# Reading a nanobody interface on a YcgL domain, one replacement at a time

A loop histidine, able both to stack against side chains and to form hydrogen bonds, marks one edge of this binding site. It belongs to the YcgL domain-containing protein D6721_03960 from Gammaproteobacteria, and our target may be just one domain of that protein. The binder is a nanobody (VHH). All structures and binding outcomes here are computed, with no experiment behind them.

Target sequence: MVAGAPGWPGDVRGRREAVTEPAEARLQCVVYKGRRHPDVYLYLREGAAFTCVPEGLLRALGPLEAVLHLELHPGRRLAQADVRQVLHQLRTQGYYLQLPPQKTSL

Starting nanobody: EVQLVESGGGLVQTGGSLRLSCTASGSLSRFVLMGWYRQVPGTQYELVAGIILLGYTVYEDSVKGRFTISRDNAKNTLYLQMNSLKPEDTGMYYCAGEGRIKGLISWGQGTQVTVSS

Backbone model:
């Protein structure tokens, strides 16, 4: 059986209306990968046009391929990003750009 | 309304090197993409080299291995080191920066690079 079955301890409270994750806090987006730079991901709010993305950035990424459809909300955990920052940028500018982790010294 | 000022263009022989500089009147961190564009006579502008969010570098295929983009954040300056220059690299080179919001683009006035045979 999978996580989320009856009796699942972690998400039962998180999926109910107890957390202020109301419907207005949720956002649908599509994640794209640029063929010229496949380690860079572009999140685009569903319904937003690519014209909200700076033209130079689109050209630099090359042809985009949709790779994932996501519903985001404040309780969602993302592997490489703070979901609240992602939601903010998607709401204010229509897109969010995820770079690979910065090179860090040892 | 960041101003960009380029320098470093000139005439050079095939196989030579030039270093372009672009100094901004404010912090480079305001740009989502900052880089160098060139216009070869009879063609459209092309991004030669760029830095995305001051951390991810991109290059046009024809310049990979020959050109290196870099920055000095303390001086608000972007550099393009151009090595092994070829006649086809001849053109007007522009420093440009795009803000996070569409339509916020700053361009320099351009600097001419001419590579003789």
């Amino acid at each position: 059986m999978v996580a989320g079955a009856p009796g699942w301890p972690g998400d039962v409270r998180g999926r109910r209306e107890a957390v202020t994750e109301p419907a207005e806090a949720r956002l649908q987006c599509v994640v794209y990968k640029g063929r010229r730079h496949p380690d860079v991901y572009l999140y685009l709010r569903e319904g937003a046009a690519f014209t909200c993305v700076p033209e130079g950035l689109l050209r630099a990424l090359g042809p985009l391929e949709a790779v994932l459809h996501l519903e985001l909300h404040p309780g969602r955990r993302l592997a490489q990003a703070d979901v609240r920052q992602v939601l903010h940028q998607l709401r204010t500018q229509g897109y969010y750009l995820q770079l690979p982790p910065q090179k860090t010294s040892l | 309304e960041v101003q960009l000022v380029e320098s470093g263009g000139g005439l050079v022989q095939t196989g030579g090197s030039l270093r372009l500089s672009c100094t901004a009147s404010g912090s480079l961190s305001r740009f989502v993409l900052m880089g160098w564009y060139r216009q070869v006579p009879g063609t459209q502008y092309e991004l030669v080299a760029g830095i995305i969010l001051l951390g991810y570098t991109v290059y046009e295929d024809s310049v990979k291995g020959r050109f290196t983009i870099s920055r000095d954040n303390a001086k608000n300056t972007l550099y393009l080191q151009m090595n092994s220059l070829k006649p086809e690299d001849t053109g007007m080179y522009y420093c440009a920066g795009e803000g996070r919001i569409k339509g916020l683009i700053s361009w320099g006035q351009g600097t001419q690079v001419t590579v003789s045979s």

Numbering runs sequentially along each chain, without an antibody scheme. Initially, the nanobody's CDR2 lies against the target's His37, Asp39 and Val40 and a greasy stretch containing Leu97, Leu99 and Pro100. CDR1 and CDR3 meet the target at Pro54 and the helix that follows. Each mutant carries one replacement in the current lead, meaning the best nanobody so far.

## p.Lys102Arg

Lys102 in CDR3 only grazes the target's Thr51, Cys52 and Glu55. Replacing it with arginine is predicted to make no real difference to binding, so the starting design remains the lead. Arginine still brushes Thr51 and Cys52, suggesting that one long, positive side chain can stand in for another here.

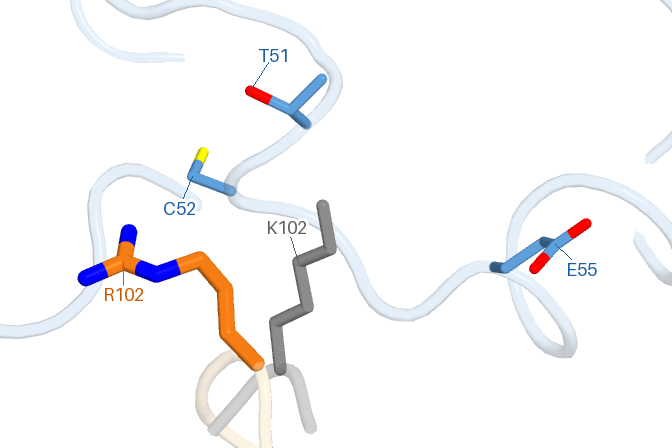
Close-up of p.Lys102Arg by target Thr51, Cys52 and Glu55, with the old side chain gray, the new one orange and target residues blue. Dashes in these pictures mark polar contacts in a single prediction; a bond that most other predictions lack is treated as absent in the text.

## p.Arg100Phe

Arg100, also in CDR3, hydrogen-bonds through its backbone to the target's Tyr95. The predicted change in binding with phenylalanine is a large decrease, and the mutant has no reliable placement on the target. Phenylalanine has the same backbone groups, so that bond alone doesn't explain the result.

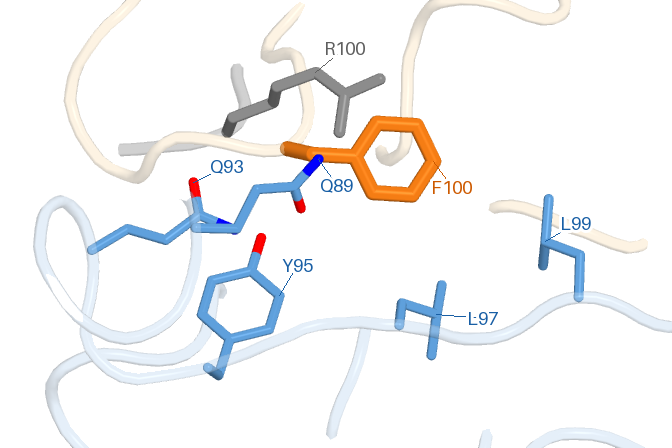
Position 100 in p.Arg100Phe, with target Gln89, Gln93, Tyr95, Leu97 and Leu99.

## p.Ile52Val

Ile52 in CDR2 rests against the target's helical Leu57. The p.Ile52Val mutant is expected to bind far less avidly than the current lead, and its binding position becomes uncertain. Valine is just one carbon shorter, but that may be enough to loosen a snug hydrophobic contact.

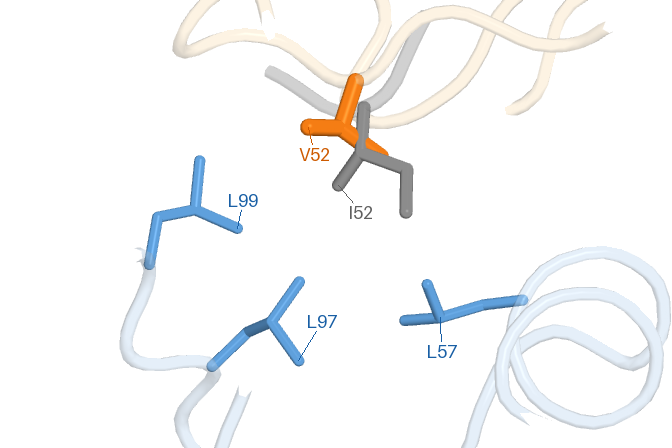
The p.Ile52Val mutant overlaid on the lead's pose, near target Leu57, Leu97 and Leu99.

## p.Val58Thr

Val58 in CDR2 leans on the target's His37. Incorporating p.Val58Thr is predicted to reduce affinity sharply, leaving no dependable model of the complex. Threonine keeps valine's shape while trading a methyl for a hydroxyl, so this contact seems to need a nonpolar surface.

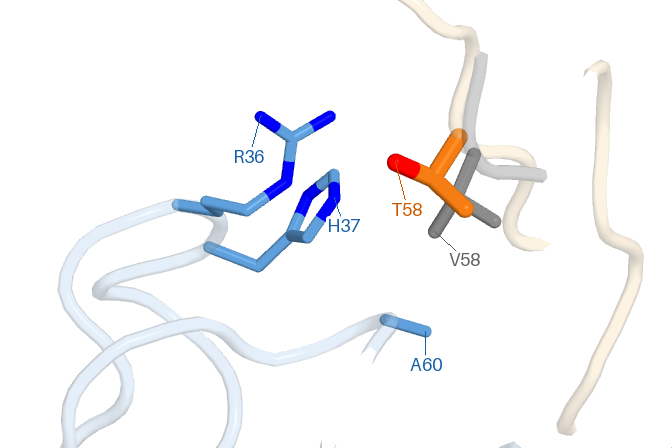
The p.Val58Thr mutant overlaid on the lead's pose, beside target Arg36, His37 and Ala60.

## p.Glu98Trp

Glu98 in CDR3 sits against the target's Pro54 and hydrogen-bonds to the backbone of Glu55, Gly56 and Leu57. Tryptophan here is predicted to impair binding severely, and no convincing bound arrangement emerges. A carboxylate suits the exposed NH groups at the start of a helix, and a bulky indole presumably cannot take over this capping job.

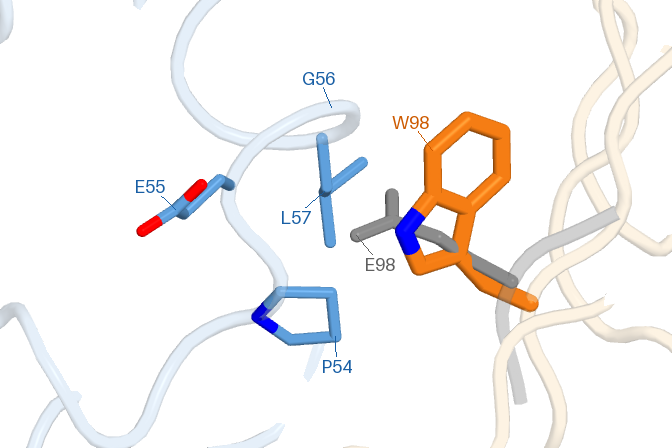
The p.Glu98Trp mutant overlaid on the lead's pose, with target Pro54, Glu55, Gly56 and Leu57.

## p.Leu53Phe

Leu53 in CDR2 nestles against the target's Leu97 and Leu99. For p.Leu53Phe, the expected effect on binding is a steep drop, with no clear docking position. Both side chains are hydrophobic, so the likely trouble is the size and flat shape of the ring.

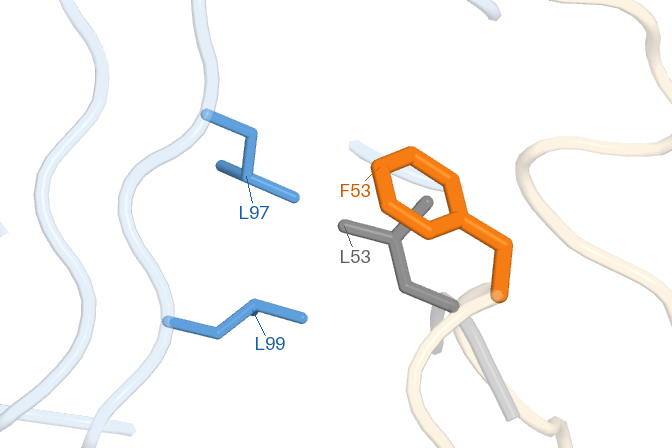
Close-up of p.Leu53Phe next to target Leu97 and Leu99.

## p.Val58Ser

Back at the nanobody's Val58, against target His37, the replacement is serine. This mutant is predicted to bind much less avidly than the current lead, and it cannot be placed with confidence. Serine is smaller as well as polar, which fits the idea that the histidine needs hydrocarbon to pack against.

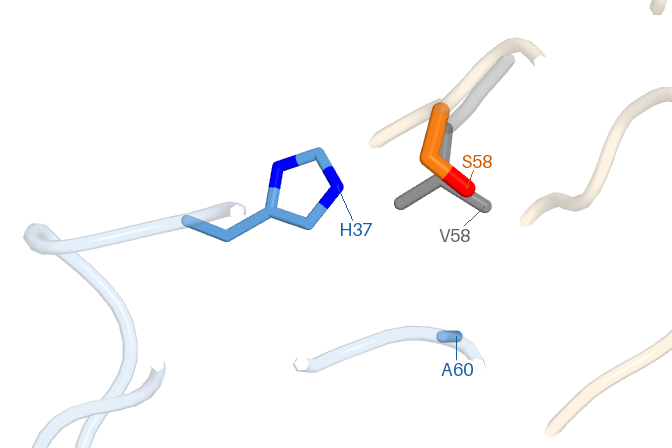
The p.Val58Ser mutant overlaid on the lead's pose, by target His37 and Ala60.

## p.Lys102Thr

Here the nanobody's Lys102, in light contact with target Thr51, Cys52 and Glu55, becomes threonine. Incorporating it is expected to reduce affinity greatly, and the bound orientation is unresolved. Such faint contacts hardly account for that. Since arginine is tolerated, length or positive charge may matter.

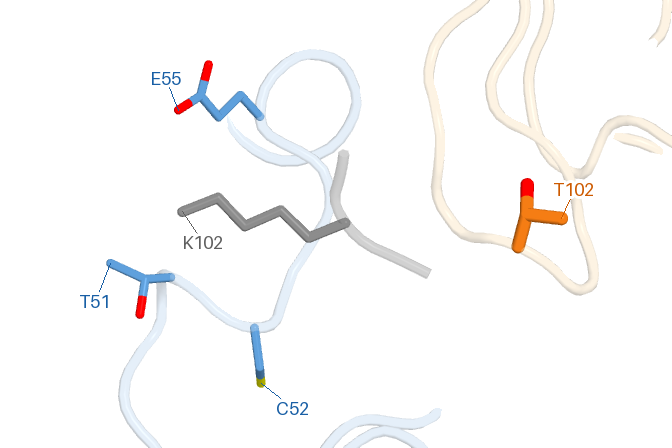
The p.Lys102Thr mutant overlaid on the lead's pose, near target Thr51, Cys52 and Glu55.

## p.Val58Ile

This replacement adds one carbon to Val58, the nanobody residue resting on target His37. It is predicted to improve binding, and p.Val58Ile is carried forward as the current lead. Ile58 has the same partner, so the gain plausibly comes from fuller nonpolar packing against the histidine ring.

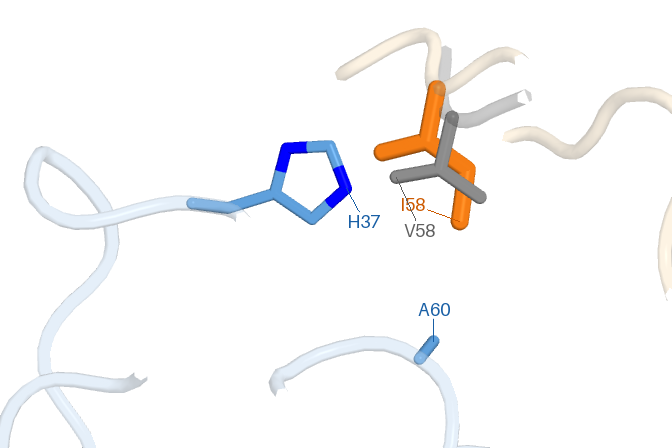
Close-up of p.Val58Ile with target His37 and Ala60.

## p.Lys102Arg in the Ile58 background

In this lead, the nanobody's Lys102 contacts target Thr51 and Pro54 and hydrogen-bonds to the Thr51 backbone. The predicted change in binding with arginine is essentially none, so lysine stays. Arg102 keeps those contacts and adds a bond to the target's Val53 backbone. An extra hydrogen bond need not pay, perhaps because it merely replaces one to water.

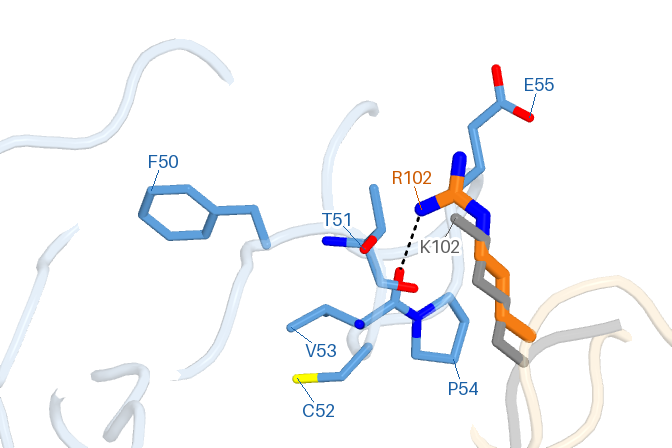
Close-up of p.Lys102Arg along the target stretch from Phe50 to Glu55.

## p.Arg100Phe in the Ile58 background

The nanobody's Arg100 still makes its backbone hydrogen bond to target Tyr95. The phenylalanine mutant is expected to bind far less avidly than the current lead, again without a trustworthy pose. The arginine side chain may support the CDR3 conformation or supply useful charge, but the contacts don't tell us.

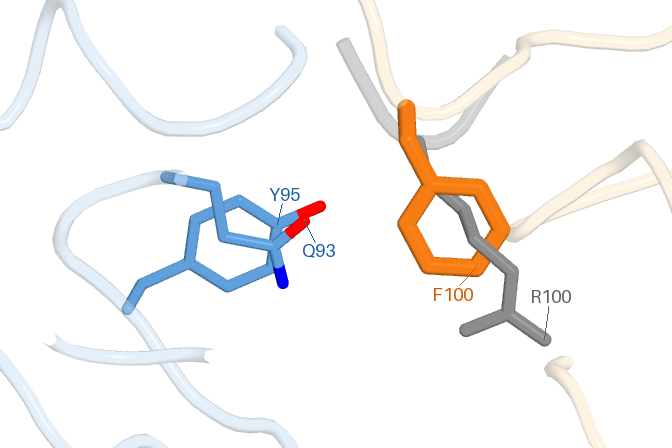
Position 100 in p.Arg100Phe, with target Gln93 and Tyr95.

## p.Leu53Arg

The nanobody's Leu53 lies on target Leu97 and Leu99. Incorporating p.Leu53Arg is predicted to cut affinity heavily, and the mutant finds no well-defined position. A long, charged side chain is presumably a poor match for two leucines, which offer it no polar partner.

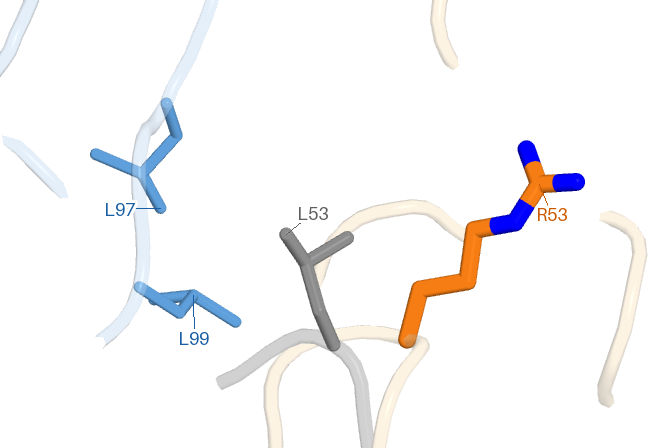
Close-up of p.Leu53Arg beside target Leu97 and Leu99.

## p.Gly55Tyr

Gly55 in CDR2 makes no consistent contact with the target. Tyrosine here is expected to improve binding, and this mutant becomes the current lead. Tyr55 reaches the target's Leu99 and Gln102 and hydrogen-bonds to the Pro100 backbone. That added surface apparently outweighs the loss of the contact between nanobody Leu53 and target Leu97.

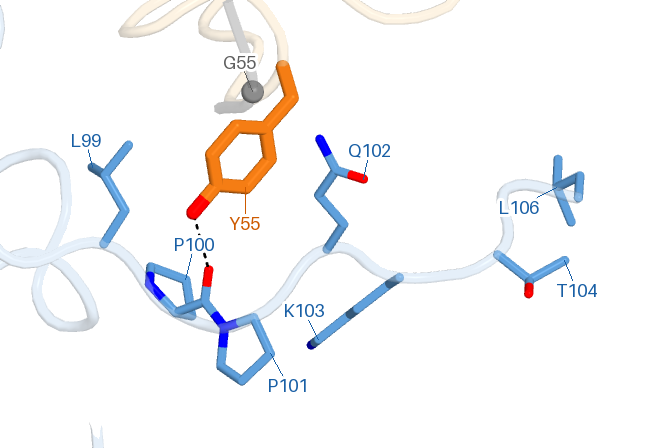
Close-up of p.Gly55Tyr by the target segment from Leu99 to Thr104, plus Leu106.

## p.Tyr55Arg

The nanobody's new Tyr55 touches target Leu99 and Gln102 and bonds to the Pro100 backbone. With arginine, the predicted change in binding is a further increase, so Arg55 goes into the lead. Its partners are unchanged, leaving the gain unexplained by contacts alone. A flexible chain ending in several hydrogen-bond donors may simply meet the backbone carbonyl more comfortably.

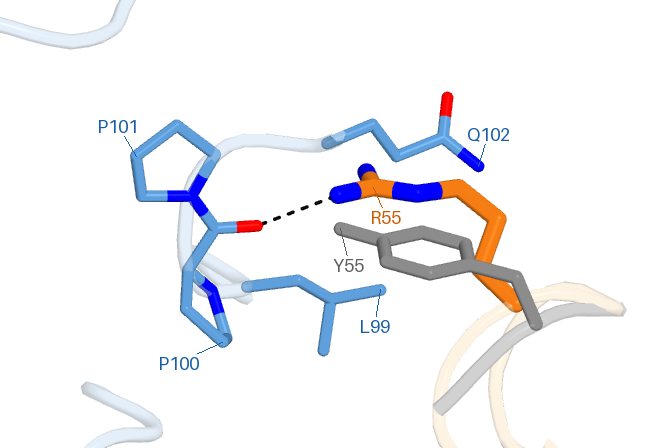
Close-up of p.Tyr55Arg with target Leu99, Pro100, Pro101 and Gln102.

## p.Ile58Trp

The nanobody's Ile58 is seated against target His37. As modelled, the p.Ile58Trp mutant should bind much less avidly than the current lead. Tryptophan keeps His37 and also reaches target Ala60, but the nanobody's Tyr56 stops packing against target Asp39. The large ring probably unsettles the neighboring fit, despite touching more itself.

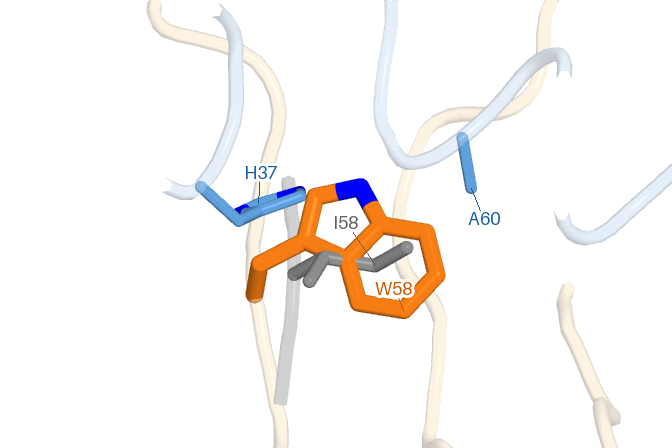
Close-up of p.Ile58Trp with target His37 and Ala60.

## p.Gly99Tyr

Gly99 in CDR3 just skims the target's Pro54. Incorporating p.Gly99Tyr is not expected to alter affinity appreciably, and the lead keeps its glycine. Tyrosine makes only the same marginal contact, so its ring likely points away from the interface.

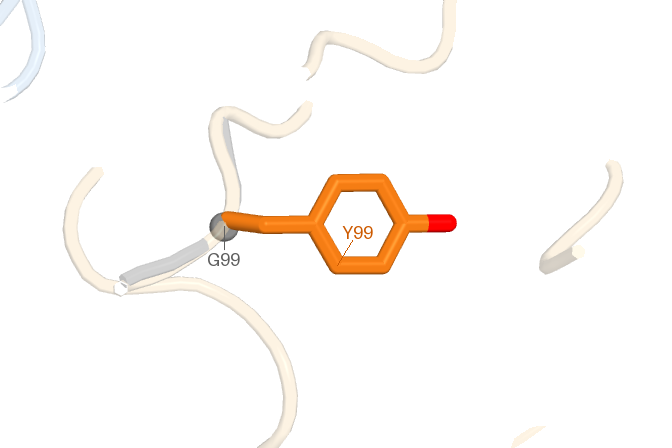
Close-up of p.Gly99Tyr, with no target residue near enough to draw.

## p.Leu53Gly

In the current lead, Leu53 packs against target Leu99 alone. Removing its side chain with p.Leu53Gly is predicted to impair binding, so leucine stays. Gly53 scarcely reaches Leu99, and the nanobody's Arg55 loses its own packing there. Leucine thus seems both to cover this patch and to help position its neighbor.

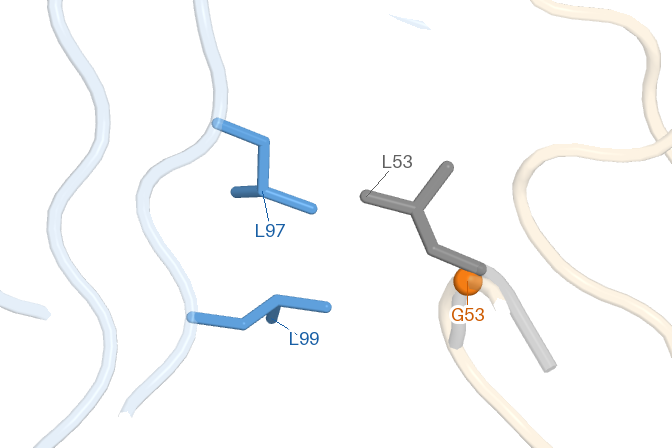
Close-up of p.Leu53Gly near target Leu97 and Leu99.

## p.Ile58Gln

Glutamine now takes the place of Ile58, the nanobody's contact with target His37. The predicted effect on binding is a large decrease, with no credible bound pose. As with serine and threonine, a polar group appears to be a poor substitute for compact hydrocarbon.

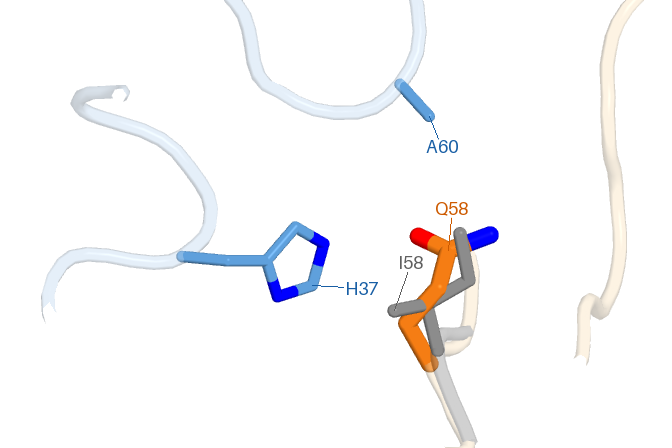
The p.Ile58Gln mutant overlaid on the lead's pose, by target His37 and Ala60.

## p.Tyr56Leu

Tyr56 in CDR2 touches the target's His37, Asp39, Val40, Leu99 and Pro100, and hydrogen-bonds to Asp39. The p.Tyr56Leu mutant is expected to bind less avidly than the current lead, so it is not kept. Leucine retains only Leu99 and Pro100. It evidently lacks the reach and the hydroxyl that let tyrosine bridge two target loops.

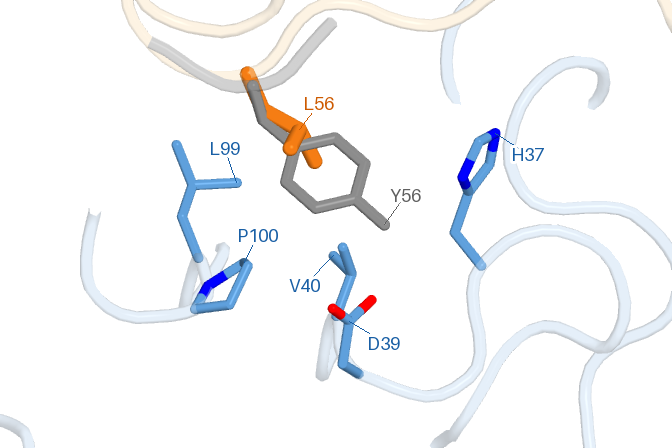
Close-up of p.Tyr56Leu with target His37, Asp39, Val40, Leu99 and Pro100.

## The resulting nanobody

The best design overall carries p.Val58Ile and p.Gly55Arg, the latter reached by way of tyrosine. It is predicted to bind far better than the starting nanobody, although confidence in its modelled interface is only moderate.

Final sequence: EVQLVESGGGLVQTGGSLRLSCTASGSLSRFVLMGWYRQVPGTQYELVAGIILLRYTIYEDSVKGRFTISRDNAKNTLYLQMNSLKPEDTGMYYCAGEGRIKGLISWGQGTQVTVSS

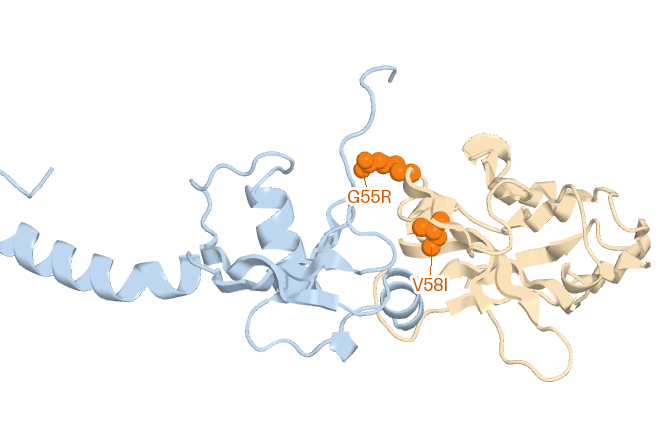
The whole final complex, with the target pale blue, the nanobody pale orange and side chains that differ from the start as orange spheres.

## What this target wants from a binder

In CDR2, the predictions favor closely fitted aliphatic side chains: Ile52 on target Leu57, Leu53 on target Leu99 and Ile58 on target His37. They favor Tyr56 as a bridge between the target's Asp39 and Pro100 loops. At position 55, they prefer a long hydrogen-bond donor that reaches the target's Pro100 backbone, with arginine ahead of tyrosine.

In CDR3, they favor Glu98 against the start of the target's Glu55 helix, Arg100 by target Tyr95, and lysine or arginine at 102. Position 99 accepts tyrosine without benefit. CDR1's Val32 and Leu33 contact target Pro54 and Gly56, but their preferences are untested.

The predictions argue against shortening the nanobody's side chains at 52, 53, 56 or 102, introducing polarity at 58 or charge at 53, and putting aromatic rings at 53, 58, 98 or 100.